Side-chain swaps in a nanobody against ribosomal protein uL13

A tyrosine, set between glycine and proline in a loop, stands out in an arginine-rich site on large ribosomal subunit protein uL13 from the Parcubacteria group. All structures and binding effects here are model predictions, and experiments might show otherwise.

Target sequence: MNRTPRTRTSASSEAEWHVLNADGRILGRLANEAAQLLLGKHRTDARPHTVCPVYVVVTHTDRVAVTGSKETEKTYYRHTGYPGGLKQRTLAEQRRRDSRRIVLDAVAGMLPKNNLRQLRLGHLKLYRGSEHPHAAQVGTTA

Starting nanobody: QVQLVESGGGLVQAGGSLRLSCAASGSDISLYNVGWYRQAPGKQRELVAAIDTDGNIGYADSVKGRFTLSRDNAKNTVYLQMNSLKPEDTAVYYCNVEDYGNYWGQGTQVTVSS

The two are predicted to dock like this:
């Protein structure tokens, strides 16, 4: 008598890694995909009060695309590194300085504003180019 | 989750030096503003030095010229070199990562004797 296939129990709690290539991707769509993964919307065991063991690596943040006039009109605020200072930058300026922040801010804006947001953002790994140190975790998905 | 571990505190005589370290795990601190704060007994916590995501550094007037903040991204660590220490620098020193939440370390005690 053949047994029905079983779900492997040891795999259900393992960390889950995804790689998203931002090159040519529209920022809002890319950020929404990353946010949904971080929230575990594809998983049946996701709950609003827990952080899923899902990690998202975003590469090529230098080349993320934006629509319309956002390159020159969207602003980013930066602390001057001194109390009481606040700076503004356009998206174009932010891309030149550090494009990872563009993706970080977009994803943060799509996560629920609660005490888990920063923890979920800790699972987001951002890289300006193609290189990153997560090959072992991502497996053979070159 | 983000964890911050401060170290390098201790007892030192006035005029001496200490180097504080804040080692982070669970997040790349180069994406966030990082600050050193201190709190003396019975006083409010005050900002001592901070570094922004561009590497710009600011200091409180009381420590300018004596303290130097630096960041080693490869070690995910921020340092505070404290020279020419004075008794009024005596406090618990805290590392803070600030943007979409606040993470604090447990602090490291610095005591400067006269």
């Amino acid at each position: 008598m053949n047994r029905t296939p079983r779900t492997r129990t040891s795999a259900s709690s393992e960390a889950e890694w995804h790689v998203l290539n931002a090159d040519g991707r529209i920022l809002g769509r890319l950020a929404n995909e990353a946010a949904q993964l971080l929230l575990g919307k594809h998983r049946t065991d996701a709950r609003p009060h827990t952080v899923c063991p899902v990690y998202v690596v975003v590469t090529h943040t230098d080349r993320v695309a934006v629509t319309g006039s956002k390159e020159t009109e969207k602003t980013y605020y930066r602390h001057t590194g001194y109390p009481g200072g606040l700076k503004q930058r356009t998206l174009a300026e932010q891309r030149r300085r550090d494009s990872r922040r563009i993706v970080l801010d977009a994803v943060a804006g799509m996560l629920p504003k609660n005490n888990l947001r920063q923890l979920r953002l800790g699972h987001l790994k951002l890289y300006r180019g193609s290189e990153h140190p997560h090959a072992a975790q991502v497996g053979t998905t070159a | 989750q983000v964890q911050l571990v401060e170290s390098g505190g201790g007892l030192v005589q006035a005029g001496g030096s200490l180097r504080l370290s804040c080692a982070a795990s669970g997040s790349d601190i180069s994406l966030y503003n990082v600050g050193w704060y201190r709190q003396a007994p019975g006083k409010q916590r005050e900002l001592v030095a901070a570094i922004d995501t561009d590497g710009n550094i600011g200091y409180a007037d009381s420590v300018k010229g004596r303290f130097t903040l630096s960041r080693d991204n490869a070690k995910n660590t921020v340092y505070l070199q404290m020279n020419s220490l004075k008794p009024e620098d005596t406090a618990v020193y805290y590392c803070n990562v600030e943007d979409y939440g606040n993470y604090w370390g447990q602090g490291t005690q610095v005591t400067v004797s006269s």

Numbering runs sequentially along each chain. Of the nanobody's binding loops, CDR1 meets target R100, R101 and L104, CDR2 lies by target Y82, and CDR3 reaches helical residues including target D105 and Q118. Each mutant is made from, and compared with, the best design so far, called the reference.

The mutant with L to Y at position 31 is predicted to be affinity-lowering. In CDR1, L31 rests against target R100 and makes a backbone hydrogen bond to target R101. The mutant cannot be placed reliably, so crowding by the larger ring is only a possibility.

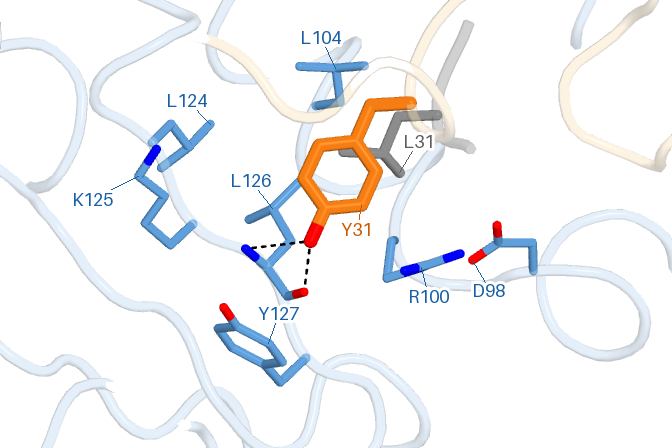
L to Y at position 31 near target R100 and L104, with the old side chain gray, the new one orange and target residues blue. In every panel, a dashed line is a polar contact in that particular model; the discussion ignores those that don't recur across predictions.

Swapping Y to W at position 103 yields a binder expected to grip the target about as firmly as the reference. This CDR3 tyrosine lies against target Q118 and L119, while tryptophan keeps only Q118. The larger ring offers no evident benefit and is not retained.

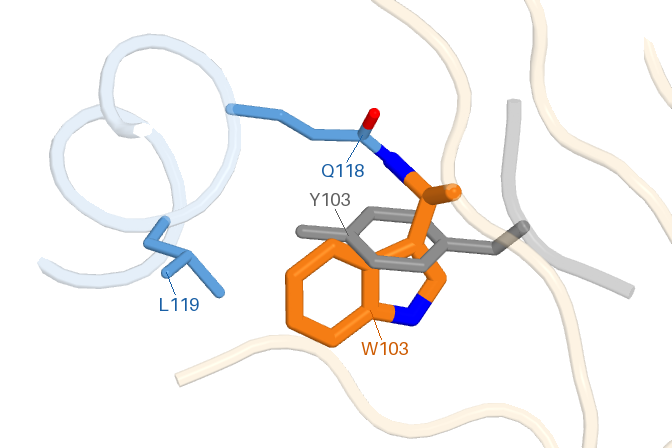
Y to W at position 103, beside target Q118 and L119.

With L to K at position 31, N to D at 56 and G to R at 101, predicted affinity worsens. Of the replaced residues, only L31 has substantial contacts: N56 has no stable partner and G101 grazes target Q118. Losing leucine may matter, but the mutant's placement is uncertain and no swap is isolated.

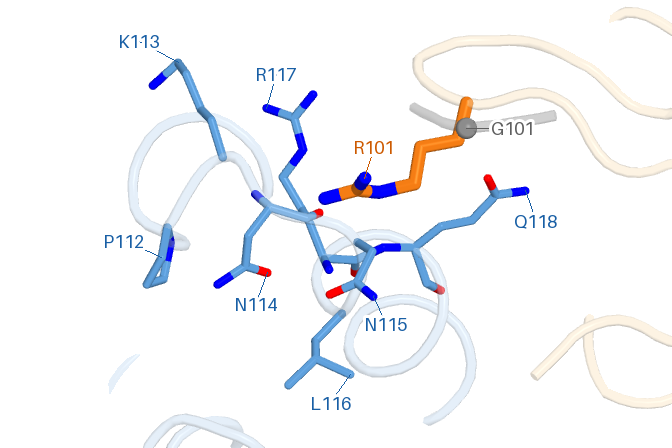
G to R at position 101, overlaid on the earlier design's pose near target N115 and Q118.

Against the reference, A to Y at position 50, N to H at 56 and Y to N at 100 lower modelled affinity. Binder Y100 hydrogen-bonds to target D105 and nestles among L104, A108, R117 and L121, whereas the other two positions lack steady contacts. No dependable pose emerges, but asparagine is plausibly too short to replace that ring.

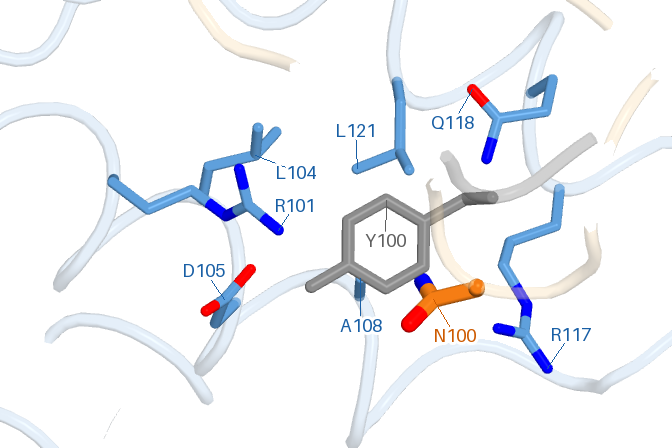
Y to N at position 100, among target D105, A108, R117 and L121.

Computationally, the mutant carrying Y to I at position 32 and N to S at 56 binds less favorably than the reference. Binder Y32 covers the hydrophobic target L104. Branched isoleucine may fit there less well, though the new contacts are unresolved and serine could contribute.

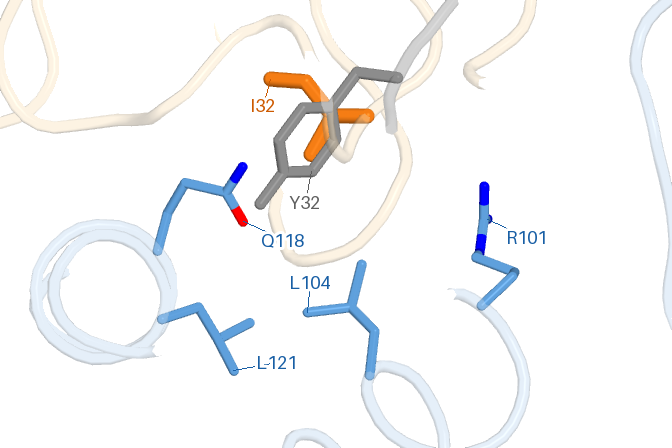
Y to I at position 32, near target L104 and Q118.

The swap of G to W at position 58 is predicted to enhance affinity, and this mutant becomes the reference. Glycine only brushes target Y82, while tryptophan packs against both Y82 and P83. Tyrosine and proline rings are good partners for a broad indole, which probably explains the gain in CDR2.

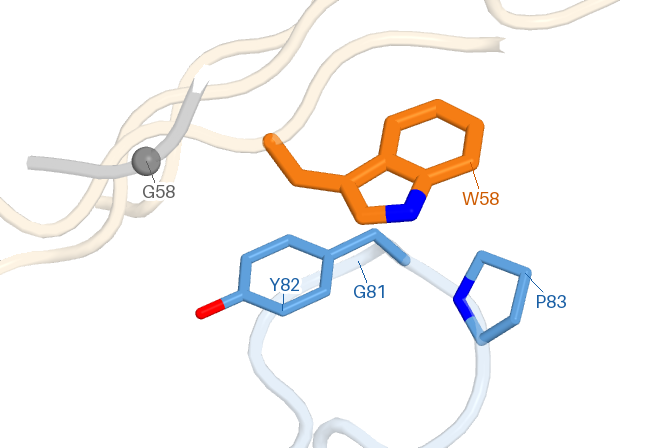
G to W at position 58, beside target G81, Y82 and P83.

Combining L to K at position 31 with W to G at 58 yields a binder expected to hold far less firmly than the reference. Its pose is unreliable. Glycine gives up the useful ring against target Y82 and P83, and lysine may be repelled by target R100 and R101.

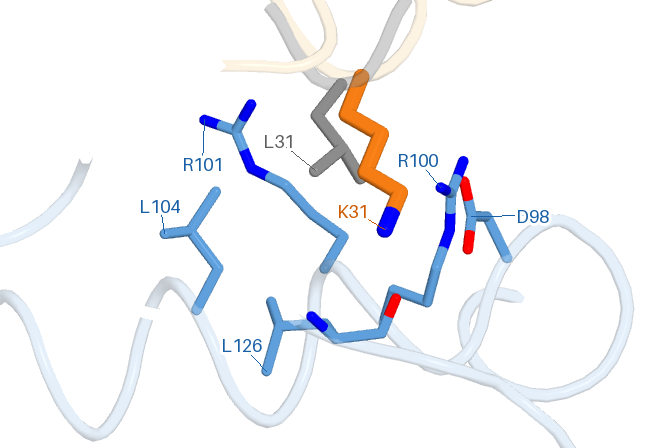
L to K at position 31, overlaid on the earlier design's pose near target R100 and R101.

For L to V at position 31, Y to F at 32 and A to N at 50, computed affinity worsens sharply. The swaps shorten the side chain on target R100, remove a hydroxyl from the ring on target L104, and add an amide near target Y82. Without a trustworthy structure or separate mutants, the cause stays open.

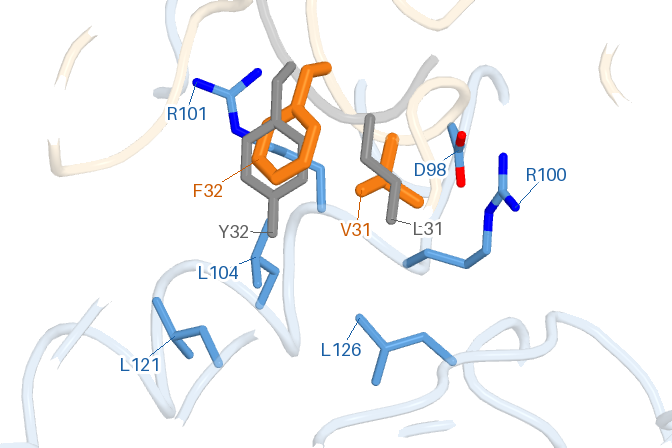
L to V at position 31 and Y to F at 32, near target R100 and L104.

Relative to the reference, L to K at position 31, W to G at 58 and G to R at 101 greatly lower predicted affinity. The side chains resting on target R100, Y82 and P83 are again replaced, and the new geometry is uncertain. Adding arginine near target Q118 does not rescue that combination.

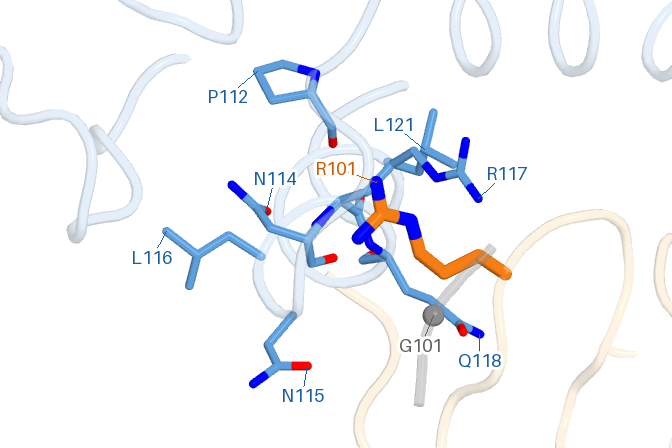
G to R at position 101, overlaid on the earlier design's pose near target N115, R117 and Q118.

In the model, the mutant with S to T at position 27 and N to D at 56 binds more favorably, and both swaps enter the reference. Binder N56 only skims target Y82 and K87, whereas D56 forms a salt bridge with that lysine. Binder D52 also gains packing against target Y82. Position 27 has no steady contact before or after, so charge pairing is the likelier, though unisolated, cause.

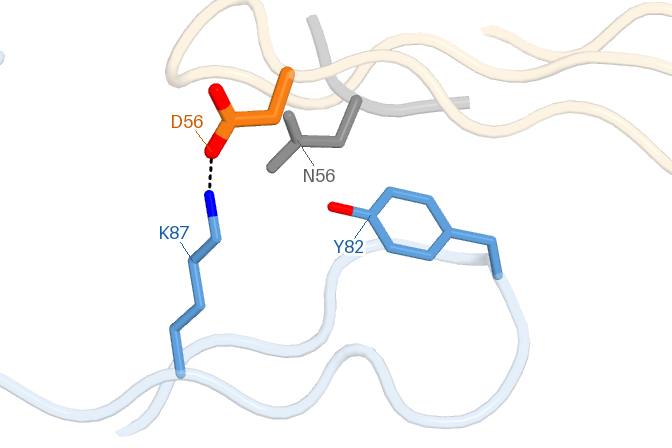
N to D at position 56, beside target Y82 and K87.

The mutant with L to Q at position 31 is predicted to be strongly affinity-lowering. Glutamine keeps both the packing on target R100 and the backbone hydrogen bond to target R101, so the contacts do not explain the loss. Since tyrosine also fares poorly, leucine's shape and nonpolar character may both matter.

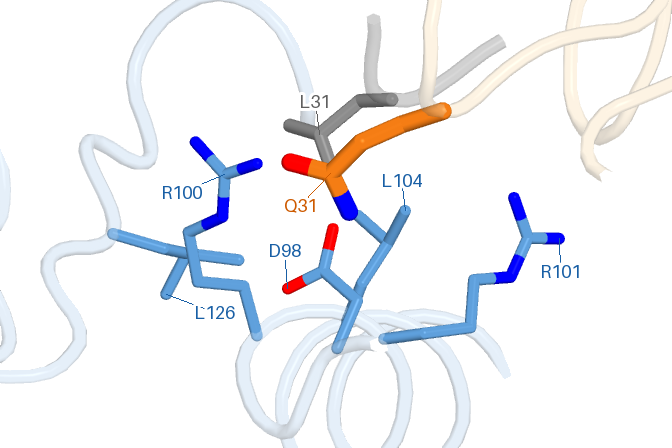
L to Q at position 31, near target R100, R101 and L104.

Swapping W to M at position 58, Y to T at 100 and G to F at 101 yields a much weaker computed grip. In the reference, W58 covers target Y82 and P83, Y100 bonds to target D105, and G101 makes a backbone hydrogen bond to target Q118. The mutant has no credible placement, but losing two well-packed rings is a plausible cause.

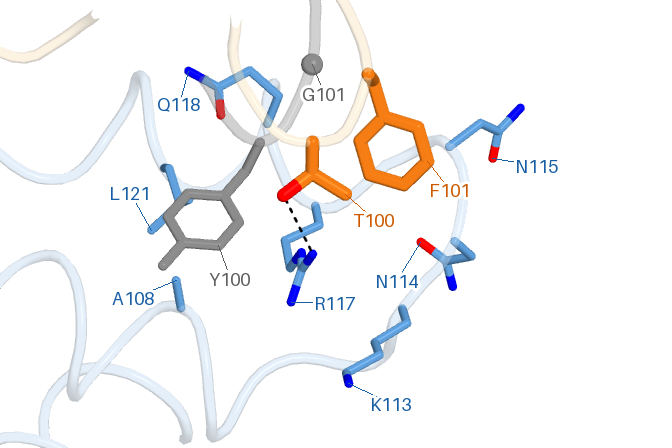
Y to T at position 100 and G to F at 101, near target A108, R117 and Q118.

With W to G at position 58 and N to D at 102, predicted affinity falls steeply. Glycine merely grazes target G81 and Y82, D102 hardly reaches target Q118, and binder N33, A50 and D52 lose contacts with the target loop. New salt bridges from binder D52, D54 and D56 to target R78 apparently cannot compensate.

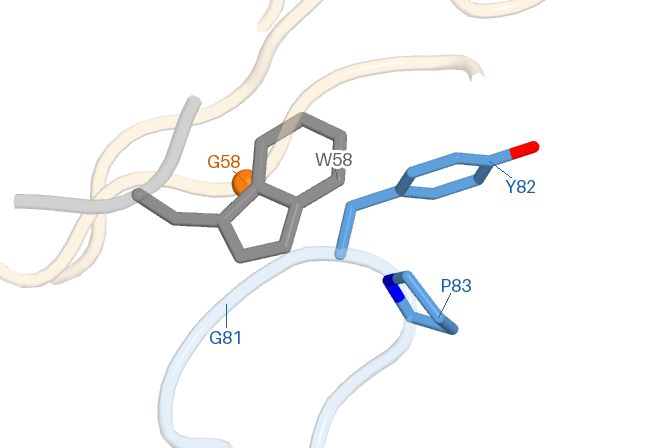
W to G at position 58, beside target G81, Y82 and P83.

Taking the reference as baseline, D to N at position 28 and D to Q at 52 lower expected affinity. Neutralizing these aspartates removes their salt bridges to target R100 and K87, respectively. Binder Q52 hydrogen-bonds to target R78 but gives up contacts with T80 and Y82. The whole pose shifts, so charge may be only part of the explanation.

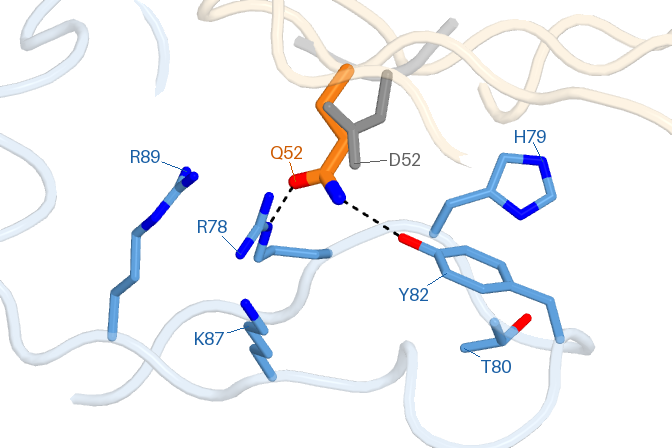
D to Q at position 52, among target R78, T80, Y82 and K87.

Computationally, the mutant carrying D to A at position 54 and Y to S at 103 binds comparably to the reference, which stays unchanged. Alanine forfeits salt bridges to target K87, R89 and R97, and serine loses a hydrogen bond to the target Q118 backbone. Gains elsewhere, including binder T27 with target Q118 and binder L31 with target L104, may offset this.

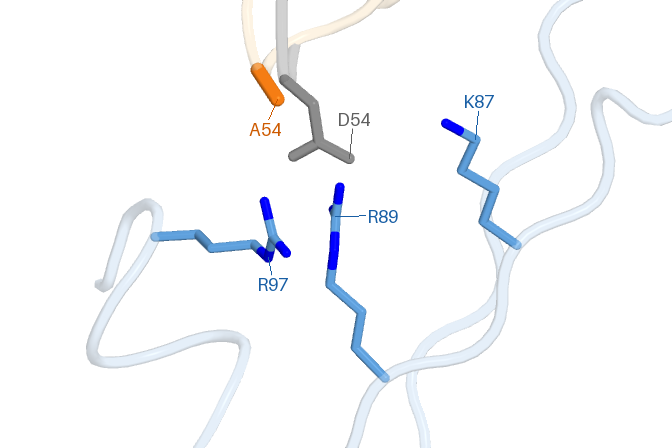
D to A at position 54, near target K87, R89 and R97.

The mutant with G to R at position 26, D to G at 99 and G to R at 101 is predicted to be affinity-enhancing and becomes the reference. Binder R26 now lies against target L119, while position 99 loses its salt bridge to target R101. The binder's new R101 packs against target N115, replacing glycine's backbone bond to target Q118. Added packing may outweigh the losses, but no single swap can be credited.

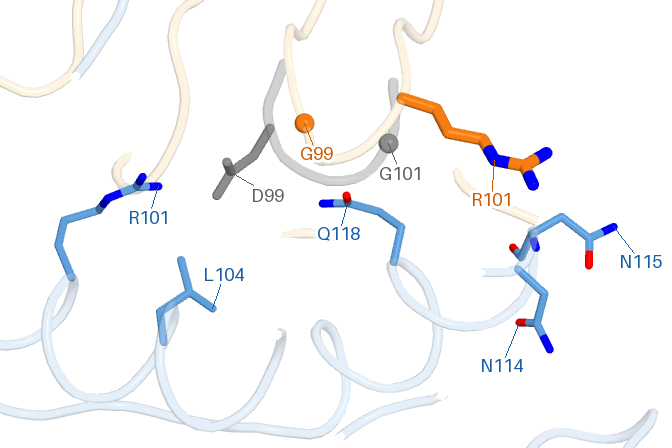
G to R at position 101 and D to G at 99, near target R101, N115 and Q118.

This mutant is the best overall, with far better predicted binding than the start and a moderately confident interface. It carries the new residues R26, T27, D56, W58, G99 and R101.

Final sequence: QVQLVESGGGLVQAGGSLRLSCAASRTDISLYNVGWYRQAPGKQRELVAAIDTDGDIWYADSVKGRFTLSRDNAKNTVYLQMNSLKPEDTAVYYCNVEGYRNYWGQGTQVTVSS

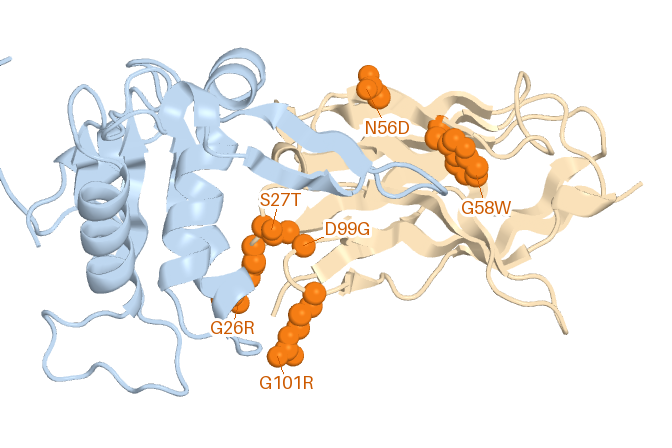
The whole final complex, with the target pale blue, the binder pale orange and side chains that differ from the start as orange spheres.

The predictions favor a large aromatic at binder position 58 against target Y82 and P83, the only gain traced to a single swap. They also favor leucine at 31 against target R100 and L104. Tyrosines at 32, on target L104, and at 100, bonded to target D105, appear worth keeping, although that evidence comes from combined swaps.

Around this core, the basic target surface seems to suit aspartates at binder positions 28 and 52. Aspartate at 56 accompanies a gain, though its salt bridge is absent from the final model, and arginines at 26 and 101 are favored together with glycine at 99. Positions 54 and 103 are more tolerant. The predictions argue against replacing binder L31, shrinking the rings at 58 or 100, neutralizing 28 and 52 together, or relying on extra salt bridges to replace aromatic packing.